Biochemist: The target is the RNase NYN domain of human KHNYN: LRHIVIDGSNVAMVHGLQHYFSSRGIAIAVQYFWDRGHRDITVFVPQWRFSKDAKVRESHFLQKLYSLSLLSLTPSRVMDGKRISSYDDRFMVKLAEETDGIIVSNDQFRDLAEESEKWMAIIRERLLPFTFVGNLFMVPDDPLGRNGPTLDE

The starting nanobody, numbered sequentially along its chain, is: QLQLQESGPGLVKPSETLSLTCTVSGGSINSGKPEWGWIRQPPGKGLEWIGHIFKRGVTIYEPSLENRVTISVDTSKNQFSLKLSSVTAADTAVYYCARDGSSGPFDHRGQGTLVTVSS

Structure prediction before any mutation:
């Protein structure tokens, strides 16, 4: 089975209508792939989202996913200076590269694609966009009608 | 009682390689679930992330250090290591090895070891 790498922040904000960070959205996305037989799922979420100031809605979904070892927390920036706008993106692309995995995100990862030809190929070929209709998680192009082989292992 | 202990030289000459080892006790580093890594704190500055070991042995590094850093694992000794090549005075810092904890990221870390880069 292919490794599923989920962009937690992107999924949470899309479900939250770009207005709030929705942990339920992440849980729904994980459930979607779980129901299709995937067990090798990694959700990346910035570590600061576990702070009391994070303004995360329904945070019990995050806590549950963390307890099930489905979350990988990306480091927060405590050092002065270097802010990398694609920092979480870099983690996801590198993990997908090493595992031949699929990245679930509506982010186009443009900075990373410009940095490396191999990363550009990964982004073009293994990025799976999605949409929400309420609590219904959907791939905008039907997986059967889009590059289904990328999901079919 | 998971414990992490850094070891290695406290003084490194410029242009040489900084090499540190983290010895883990009270738990196993080869489980594949916990994420292990290195962070540092330069004098008078905040904590800086250096790199992680993720699932399946995938290593991910801070981009500004990527060309100089290697993190590796010795499961037979329950240790993981940091090598940072071509050091300068800017690499002087307290170095910590760490693991993501149940109450948050990098909750479990060693006491730290000061590494000074100096002639």
């Amino acid at each position: 089975l292919r490794h599923i790498v989920i962009d937690g922040s992107n999924v949470a904000m899309v479900h939250g209508l770009q207005h709030y960070f929705s942990s339920r959205g992440i849980a729904i996305a994980v459930q979607y792939f779980w129901d299709r037989g995937h067990r090798d799922i990694t959700v990346f979420v910035p570590q600061w989202r576990f702070s009391k100031d994070a303004k995360v809605r329904e945070s019990h979904f995050l806590q549950k996913l963390y307890s099930l070892s489905l979350l990988s927390l990306t480091p927060s920036r405590v050092m002065d200076g270097k802010r990398i706008s694609s920092y979480d993106d870099r983690f996801m692309v590198k993990l997908a590269e090493e595992t031949d995995g699929i990245i679930v995100s509506n982010d186009q990862f443009r900075d990373l694609a410009e940095e490396s030809e191999k990363w550009m190929a990964i982004i073009r070929e293994r990025l799976l966009p999605f949409t929400f209709v309420g609590n219904l998680f959907m791939v905008p192009d039907d997986p059967l009608g889009r590059n289904g082989p990328t999901l079919d292992e | 009682q998971l414990q992490l202990q850094e070891s290695g030289p406290g003084l490194v000459k410029p242009s040489e390689t900084l090499s540190l080892t983290c010895t883990v006790s009270g738990g196993s580093i080869n489980s594949g679930k916990p994420e292990w890594g290195w962070i540092r704190q330069p004098p008078g500055k905040g904590l800086e992330w250096i790199g992680h070991i993720f699932k399946r042995g995938v290593t991910i590094y801070e981009p500004s250090l990527e060309n100089r850093v290697t993190i590796s694992v010795d499961t037979s000794k329950n240790q993981f290591s940091l090598k940072l090549s071509s050091v300068t005075a800017a690499d002087t810092a307290v170095y910590y090895c760490a693991r993501d904890g149940s109450s948050g990221p990098f909750d479990h870390r060693g006491q730290g070891t000061l590494v000074t880069v100096s002639s």

Structural biologist: All structures and binding outcomes here are computed, and none is measured.

Biochemist: Does Ile60Asp/Ser102Gln, in the binder's CDR2 and CDR3 loops, make association less stable?

Structural biologist: The starting design, our reference, has no reliable pose, so neither original residue has assignable contacts. Predicted association does become less stable. The mutant also lacks a reliable pose, leaving the cause open.

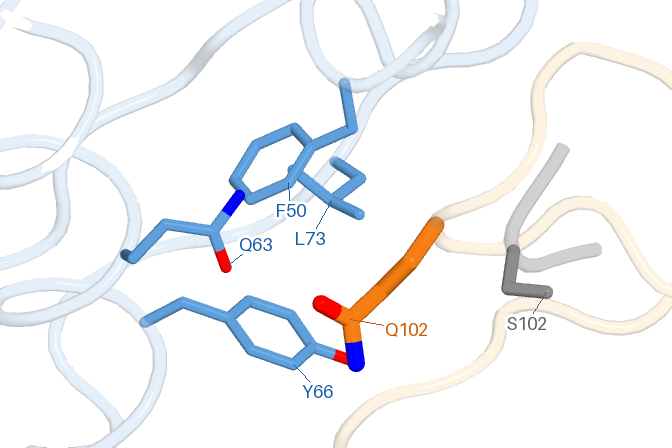
Ser102Gln, with the old binder laid onto the new pose, shows the old side chain in gray, the new in orange, and target Phe50, Gln63, Tyr66 and Leu73 in blue. Only one of the repeated predictions is pictured each time, with dashes for its possible hydrogen bonds; the text counts only contacts that most of the models share.

Biochemist: Where does Val58Tyr, in CDR2, land relative to the reference?

Structural biologist: The valine's partners are unknown. The mutant is predicted to land below the reference, and the model cannot place the larger ring with confidence.

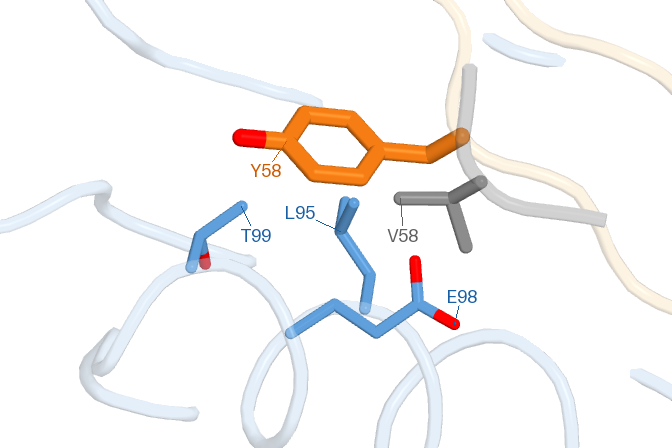
Val58Tyr is shown with target Leu95, Glu98 and Thr99.

Biochemist: How does Gly104Phe, in CDR3, fare against the target?

Structural biologist: The glycine has no established contacts, and the mutant is predicted to fare worse. Phenylalanine adds bulk and restricts the backbone, but the pose is too uncertain to blame either.

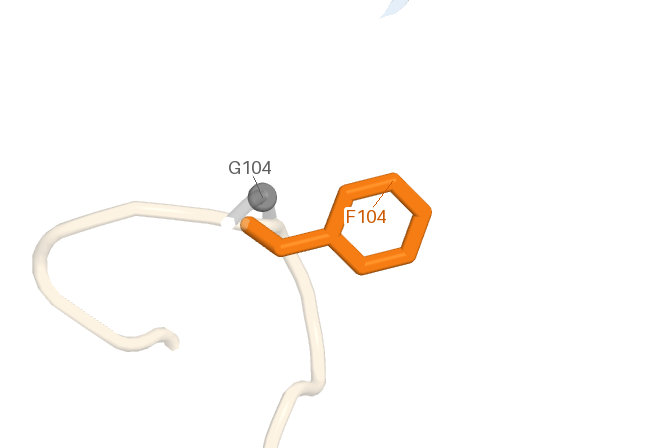
Gly104Phe appears with no target residue close enough to draw.

Biochemist: Explain what Phe54Trp/Pro105Asn does to binding.

Structural biologist: It enlarges a CDR2 ring and frees the CDR3 backbone, at positions with no known partners. It impairs predicted binding, and there is no dependable pose to say why.

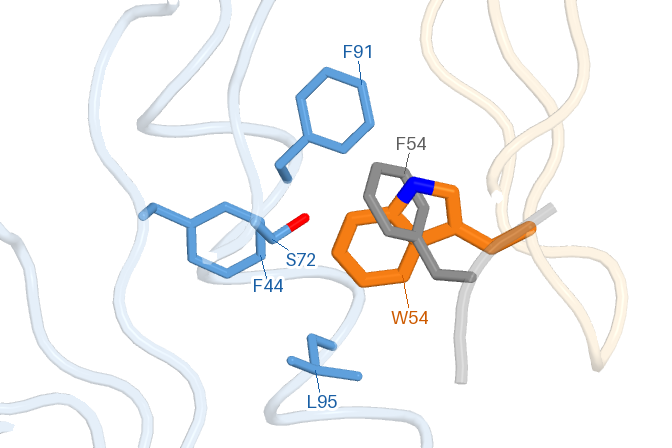
Phe54Trp is shown with target Phe44, Ser72, Phe91 and Leu95.

Biochemist: Does Ile60Val/Pro105Gly destabilize the association?

Structural biologist: What the isoleucine and proline touch is unresolved. Yes, the modelled association is less stable, and the binder's placement remains uncertain.

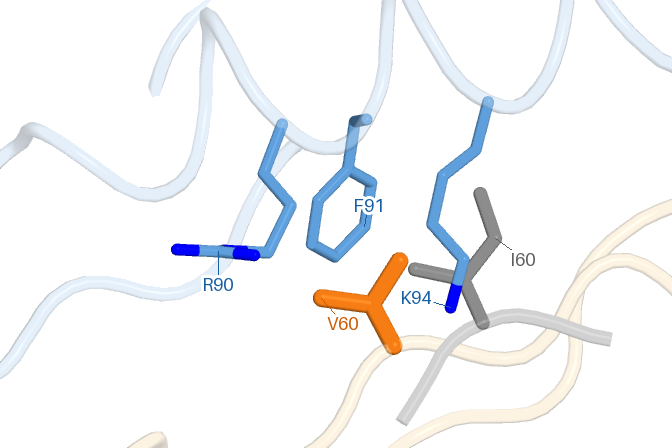
Ile60Val is shown with target Arg90, Phe91 and Lys94.

Biochemist: Where does Ile60Val alone land?

Structural biologist: Starting from that same unplaced isoleucine, it is predicted to land on par. Val60 now rests against target Arg90, Phe91 and Lys94, but the starting design remains the reference. The comparison suggests that Pro105Gly contributes to the pair's loss.

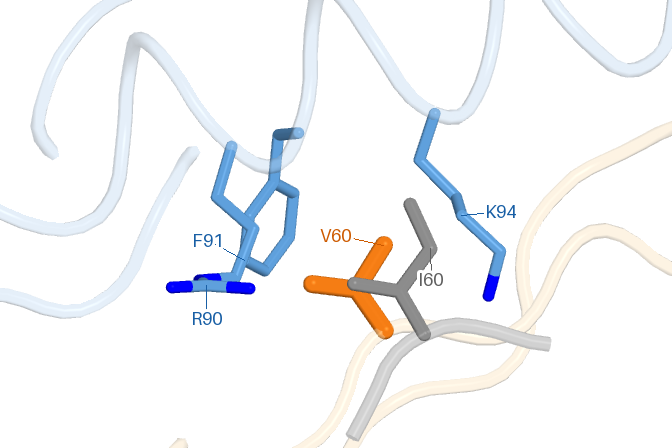
Ile60Val appears beside target Arg90, Phe91 and Lys94.

Biochemist: Briefly, how does Asp100Phe/Phe106Tyr fare?

Structural biologist: Neither CDR3 residue has defined contacts beforehand. The mutant is predicted to fare better and becomes the reference. Phe100 packs against target Gln47, Leu73, Thr74 and Pro75, while Tyr106 meets target Met79. A ring plausibly suits that partly nonpolar patch better than a charged aspartate, which is costly to bury, though the two replacements are not separated here.

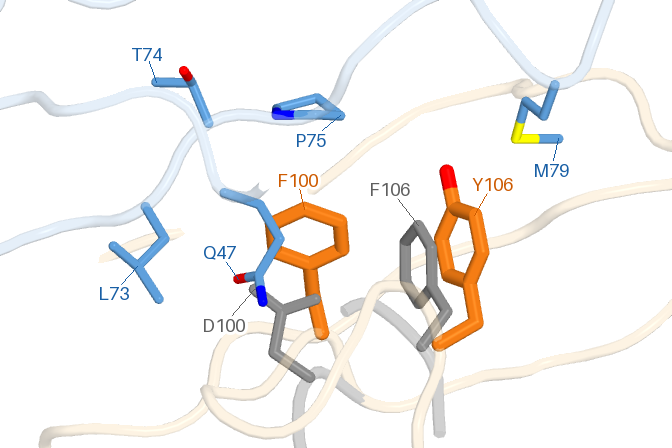
Asp100Phe/Phe106Tyr, with the old binder laid onto the new pose, is shown with target Gln47, Leu73, Thr74, Pro75 and Met79.

Biochemist: Explain the effect of Ile60Trp/Pro105His on binding.

Structural biologist: In the new reference, Ile60 lies against target Arg90, Phe91 and Lys94, and Pro105 grazes target Gln47. The pair severely impairs predicted binding, and the pose becomes unreliable. Tryptophan may be too bulky against that helix, but histidine could also be responsible.

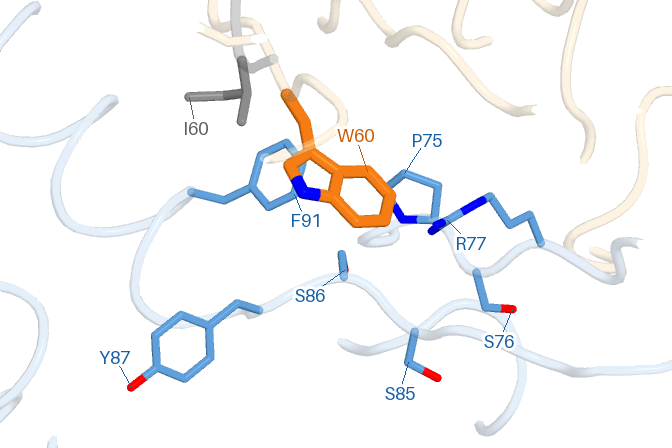
Ile60Trp is shown with target residues including Pro75, Arg77, Tyr87 and Phe91.

Biochemist: Does Arg56Gln/Pro105Thr make the complex less stable?

Structural biologist: Arg56, in CDR2, forms a salt bridge with target Asp40, while Pro105 only brushes target Gln47. Yes, the complex is predicted to be far less stable, with no trustworthy pose. Losing the charge pair is a plausible cause, although the proline changes too.

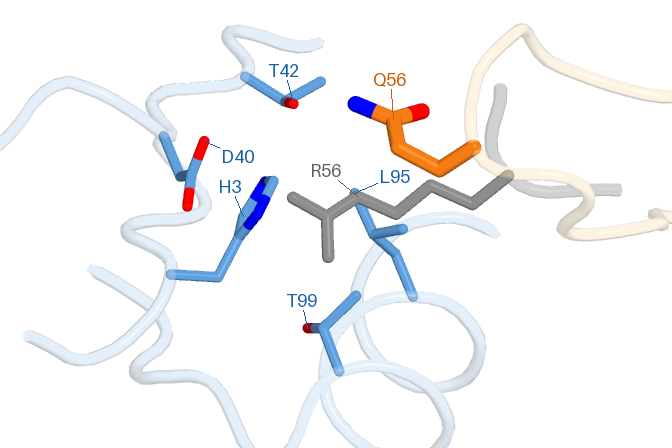
Arg56Gln is shown with target His3, Asp40, Thr42, Leu95 and Thr99.

Biochemist: Where does Phe100Val/Gly104Tyr land against the reference?

Structural biologist: Phe100 covers target Gln47, Leu73, Thr74 and Pro75, and Gly104 hardly reaches that glutamine. The prediction puts the mutant on par, so it is not kept. Val100 makes only glancing contacts, while Tyr104 leans on target Gln47 and Trp48 and hydrogen-bonds to target Ser76. These gains may offset the lost ring, though Gly104Phe in the starting design warns that an aromatic at 104 is no general remedy.

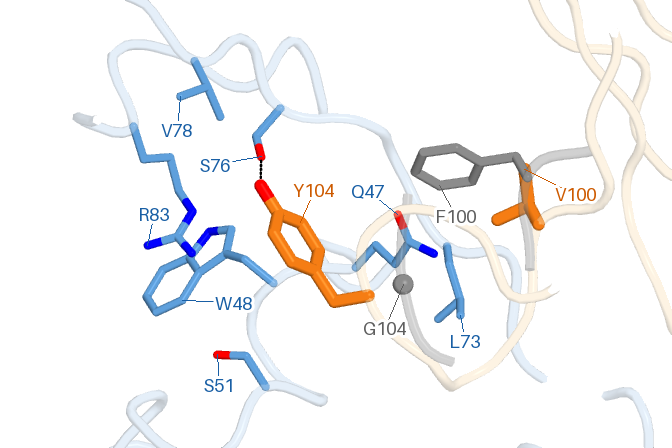
Phe100Val/Gly104Tyr is shown with target residues including Gln47, Trp48, Leu73 and Ser76.

Biochemist: How does Thr59Tyr fare by comparison?

Structural biologist: Thr59, in CDR2, just reaches target Lys94. The mutant fares better in the prediction and becomes the reference. Tyr59 hydrogen-bonds through its backbone to that lysine. Elsewhere, binder Phe54 gains packing with target Ser72 and binder Arg56 with target Leu95, while CDR1 contacts rearrange. Since the new bond uses the backbone, the ring may help indirectly, by adjusting how the loop sits.

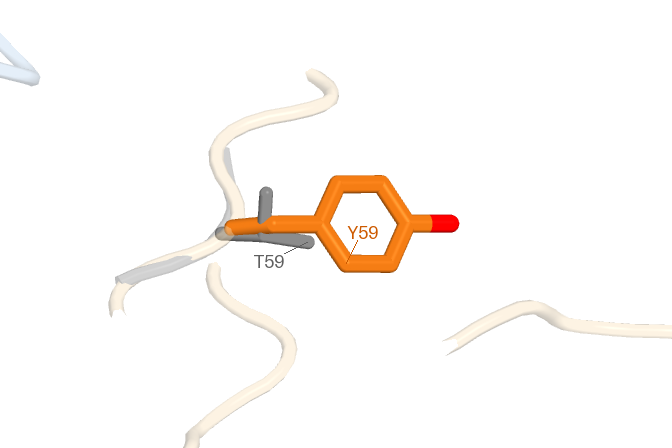
Thr59Tyr appears with no target residue near enough to draw.

Biochemist: What does Tyr61Asp/Phe100Val do to binding?

Structural biologist: Tyr61, in CDR2, skims target Arg90, and Phe100 occupies its patch around target Leu73. The pair greatly impairs computed binding. Asp61 finds no lasting partner, Val100 only grazes target Gln47 and Leu73, and binder Trp49 loses target Phe91. The ring at 100 may be missed with no Tyr104 to compensate, but the aspartate may also cost something.

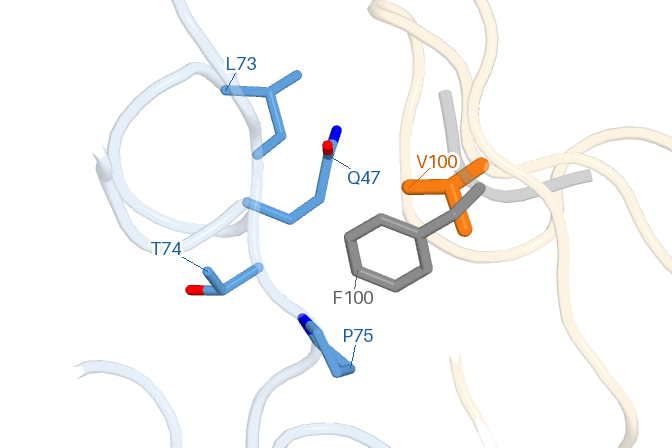
Phe100Val is shown with target Gln47, Leu73, Thr74 and Pro75.

Biochemist: Does Phe100Ile make association less stable?

Structural biologist: This changes only the ring lying across target Gln47, Leu73, Thr74 and Pro75. Yes, predicted stability falls. Ile100 makes marginal contact with target Gln47, Tyr66 and Leu73, and binder Lys55 loses its hydrogen bond to target Thr42. Hydrophobicity alone seems insufficient: the patch probably favors the reach and flat face of phenylalanine.

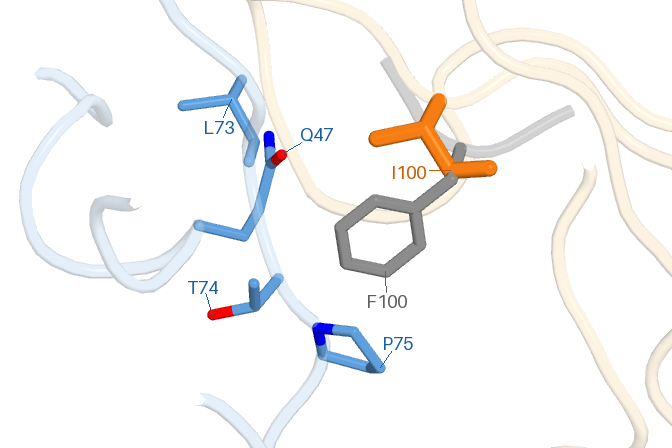
Phe100Ile is shown with target Gln47, Leu73, Thr74 and Pro75.

Biochemist: Where does Glu35Gln/Ser102Pro land?

Structural biologist: Glu35, in CDR1, lightly touches target Ser72 and Leu73, and Ser102 sits against target Phe50 and Tyr66. The mutant is predicted to land far above the reference and takes its place. Gln35 hydrogen-bonds to the backbone of target Leu73. Pro102 keeps both aromatic partners and adds a hydrogen bond from its own backbone to target Gln47. Glutamine can donate a hydrogen bond where charged glutamate cannot, and proline may hold CDR3 in a suitable shape. Either or both could explain the gain.

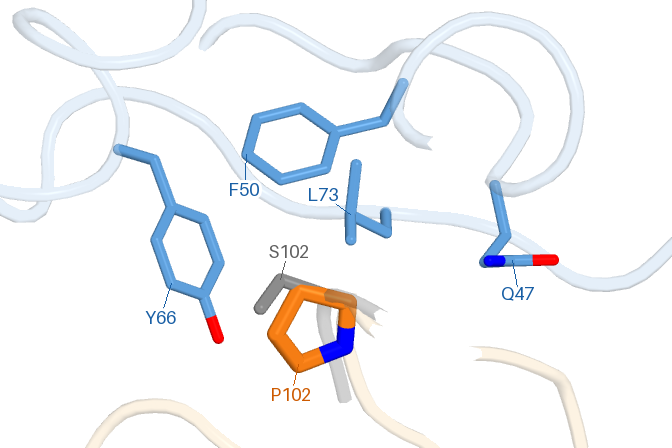
Ser102Pro is shown with target Gln47, Phe50, Tyr66 and Leu73.

Biochemist: How does Lys33Asn fare?

Structural biologist: Lys33, in CDR1, lies along target Tyr66 and Ser67 and hydrogen-bonds to the serine's backbone. The mutant is expected to fare about equally, and the reference stands. Asn33 rests on target Tyr66 and bonds to its backbone instead, apparently an even trade.

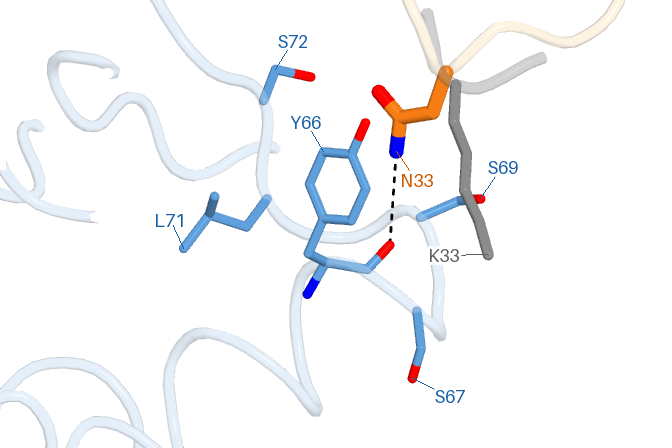
Lys33Asn is shown with target Tyr66, Ser67, Ser69, Leu71 and Ser72.

Biochemist: Explain what Ile60Val/Pro105Gly does on this reference.

Structural biologist: Here Ile60 contacts target Arg90 and Phe91, and Pro105 still skims target Gln47. Predicted binding is essentially unchanged, so neither replacement is kept. Valine and glycine preserve those contacts. The same pair sets the starting design back, so perhaps a better anchored CDR3 tolerates glycine's flexibility more readily.

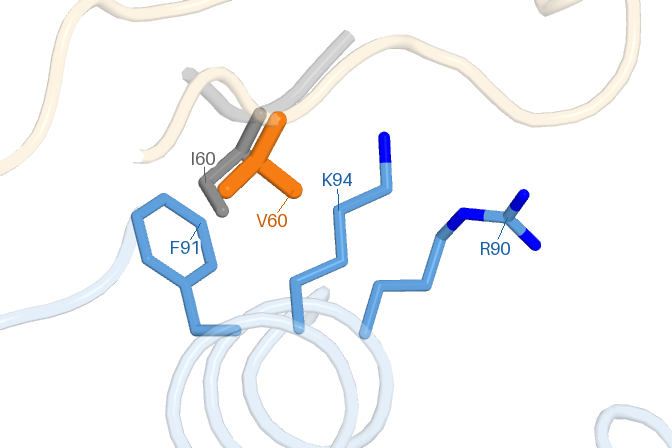
Ile60Val is drawn with target Arg90, Phe91 and Lys94.

Biochemist: Does Lys33Asn/Gly101Ser destabilize the complex?

Structural biologist: Lys33 engages target Tyr66 and Ser67, while Gly101, in CDR3, brushes target Gln47 and Leu73. Yes, the modelled complex is less stable. Asn33 now meets target Ser69 and hydrogen-bonds to target Ser72 and the Leu71 backbone. Ser101 makes only faint contacts, and CDR2 packing is reshuffled. Since Lys33Asn alone is neutral, the serine is implicated, by itself or in combination, perhaps because the loop needs glycine's small size or backbone freedom.

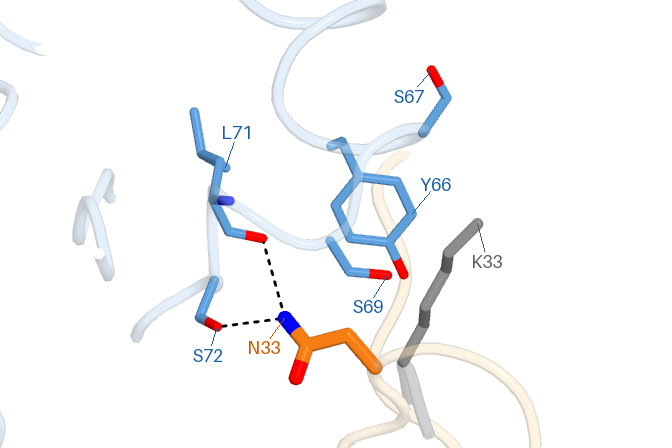
Lys33Asn appears beside target Tyr66, Ser67, Ser69, Leu71 and Ser72.

Biochemist: Where does Arg56Thr land relative to the reference?

Structural biologist: Arg56 pairs with target Asp40 and lies against target Leu95. The prediction puts the mutant far below. Thr56 holds no persistent contact, and the neighboring binder residues Phe54 and Lys55 lose packing with target Phe91 and Thr42, respectively. Arginine's charge and length probably both matter, which also fits the loss with Arg56Gln/Pro105Thr.

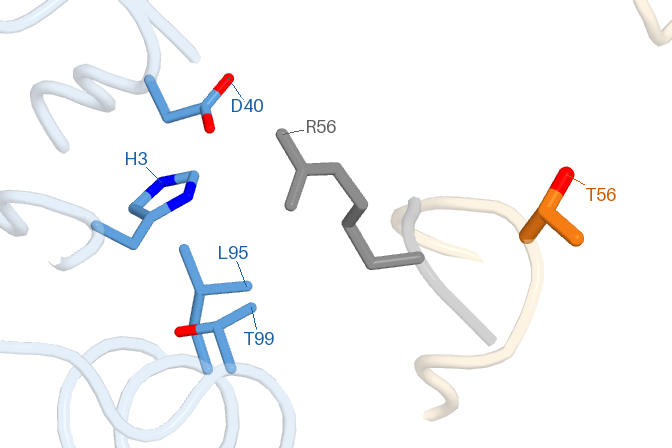
Arg56Thr is shown with target His3, Asp40, Leu95 and Thr99.

Biochemist: How does Pro102Trp fare against the target?

Structural biologist: Pro102 nestles against target Phe50 and Tyr66, with its backbone bonded to target Gln47. The mutant is predicted to fare about equally and is not adopted. Trp102 retains those interactions and reaches target Leu62 and Gln63. Among other shifts, however, binder Glu62 loses its salt bridge with target Arg77, so local gains may be cancelled elsewhere.

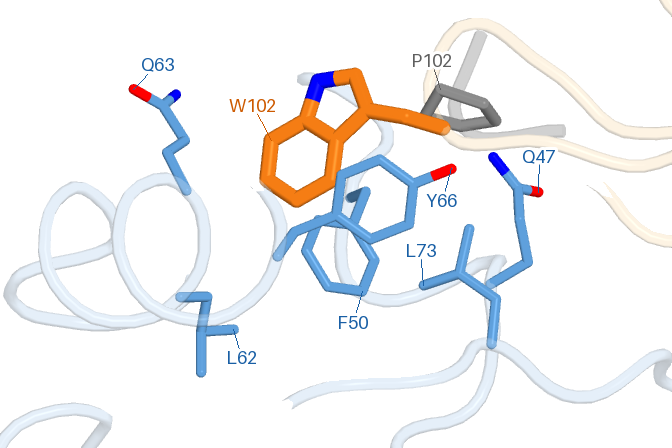
Pro102Trp is shown with target Gln47, Phe50, Leu62, Gln63, Tyr66 and Leu73.

Biochemist: Which design is best overall?

Structural biologist: The one carrying Glu35Gln/Thr59Tyr/Asp100Phe/Ser102Pro/Phe106Tyr. It is predicted to bind far better than the start, with a confidently modelled interface.

Its sequence is: QLQLQESGPGLVKPSETLSLTCTVSGGSINSGKPQWGWIRQPPGKGLEWIGHIFKRGVYIYEPSLENRVTISVDTSKNQFSLKLSSVTAADTAVYYCARFGPSGPYDHRGQGTLVTVSS

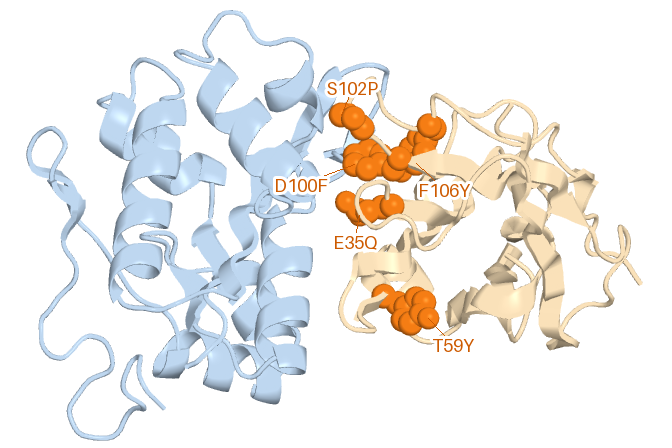
The whole final complex shows the target in pale blue and the binder in pale orange, with side chains that differ from the start as orange spheres.

Biochemist: What does this target want from a binder?

Structural biologist: The predictions most clearly favor two binder residues, each supported by a single replacement: a long, positive Arg56 reaching target Asp40, and an aromatic Phe100 over target Gln47, Leu73, Thr74 and Pro75. They also favor Tyr59, whose backbone bonds to target Lys94. Gln35 and Pro102 are favored as a pair, offering a neutral amide to the target's Leu73 backbone and a nonpolar surface to its Phe50 and Tyr66.

Around these, binder Trp49, Phe54, Val58 and Ile60 form a hydrophobic face against the target helix bearing Phe91 and Leu95. Binder Glu62 forms a salt bridge with target Arg77, and binder Glu66 with target Arg90 and Lys94, though neither glutamate is tested by replacement.

The predictions argue against shortening and neutralizing binder position 56, using a branched aliphatic at 100 without compensation, and probably adding a side chain at 101. Bulk or negative charge at 60 is suspect, though only from double mutants. Asparagine at 33, valine at 60 and tryptophan at 102 are each tolerated, but bring no predicted gain.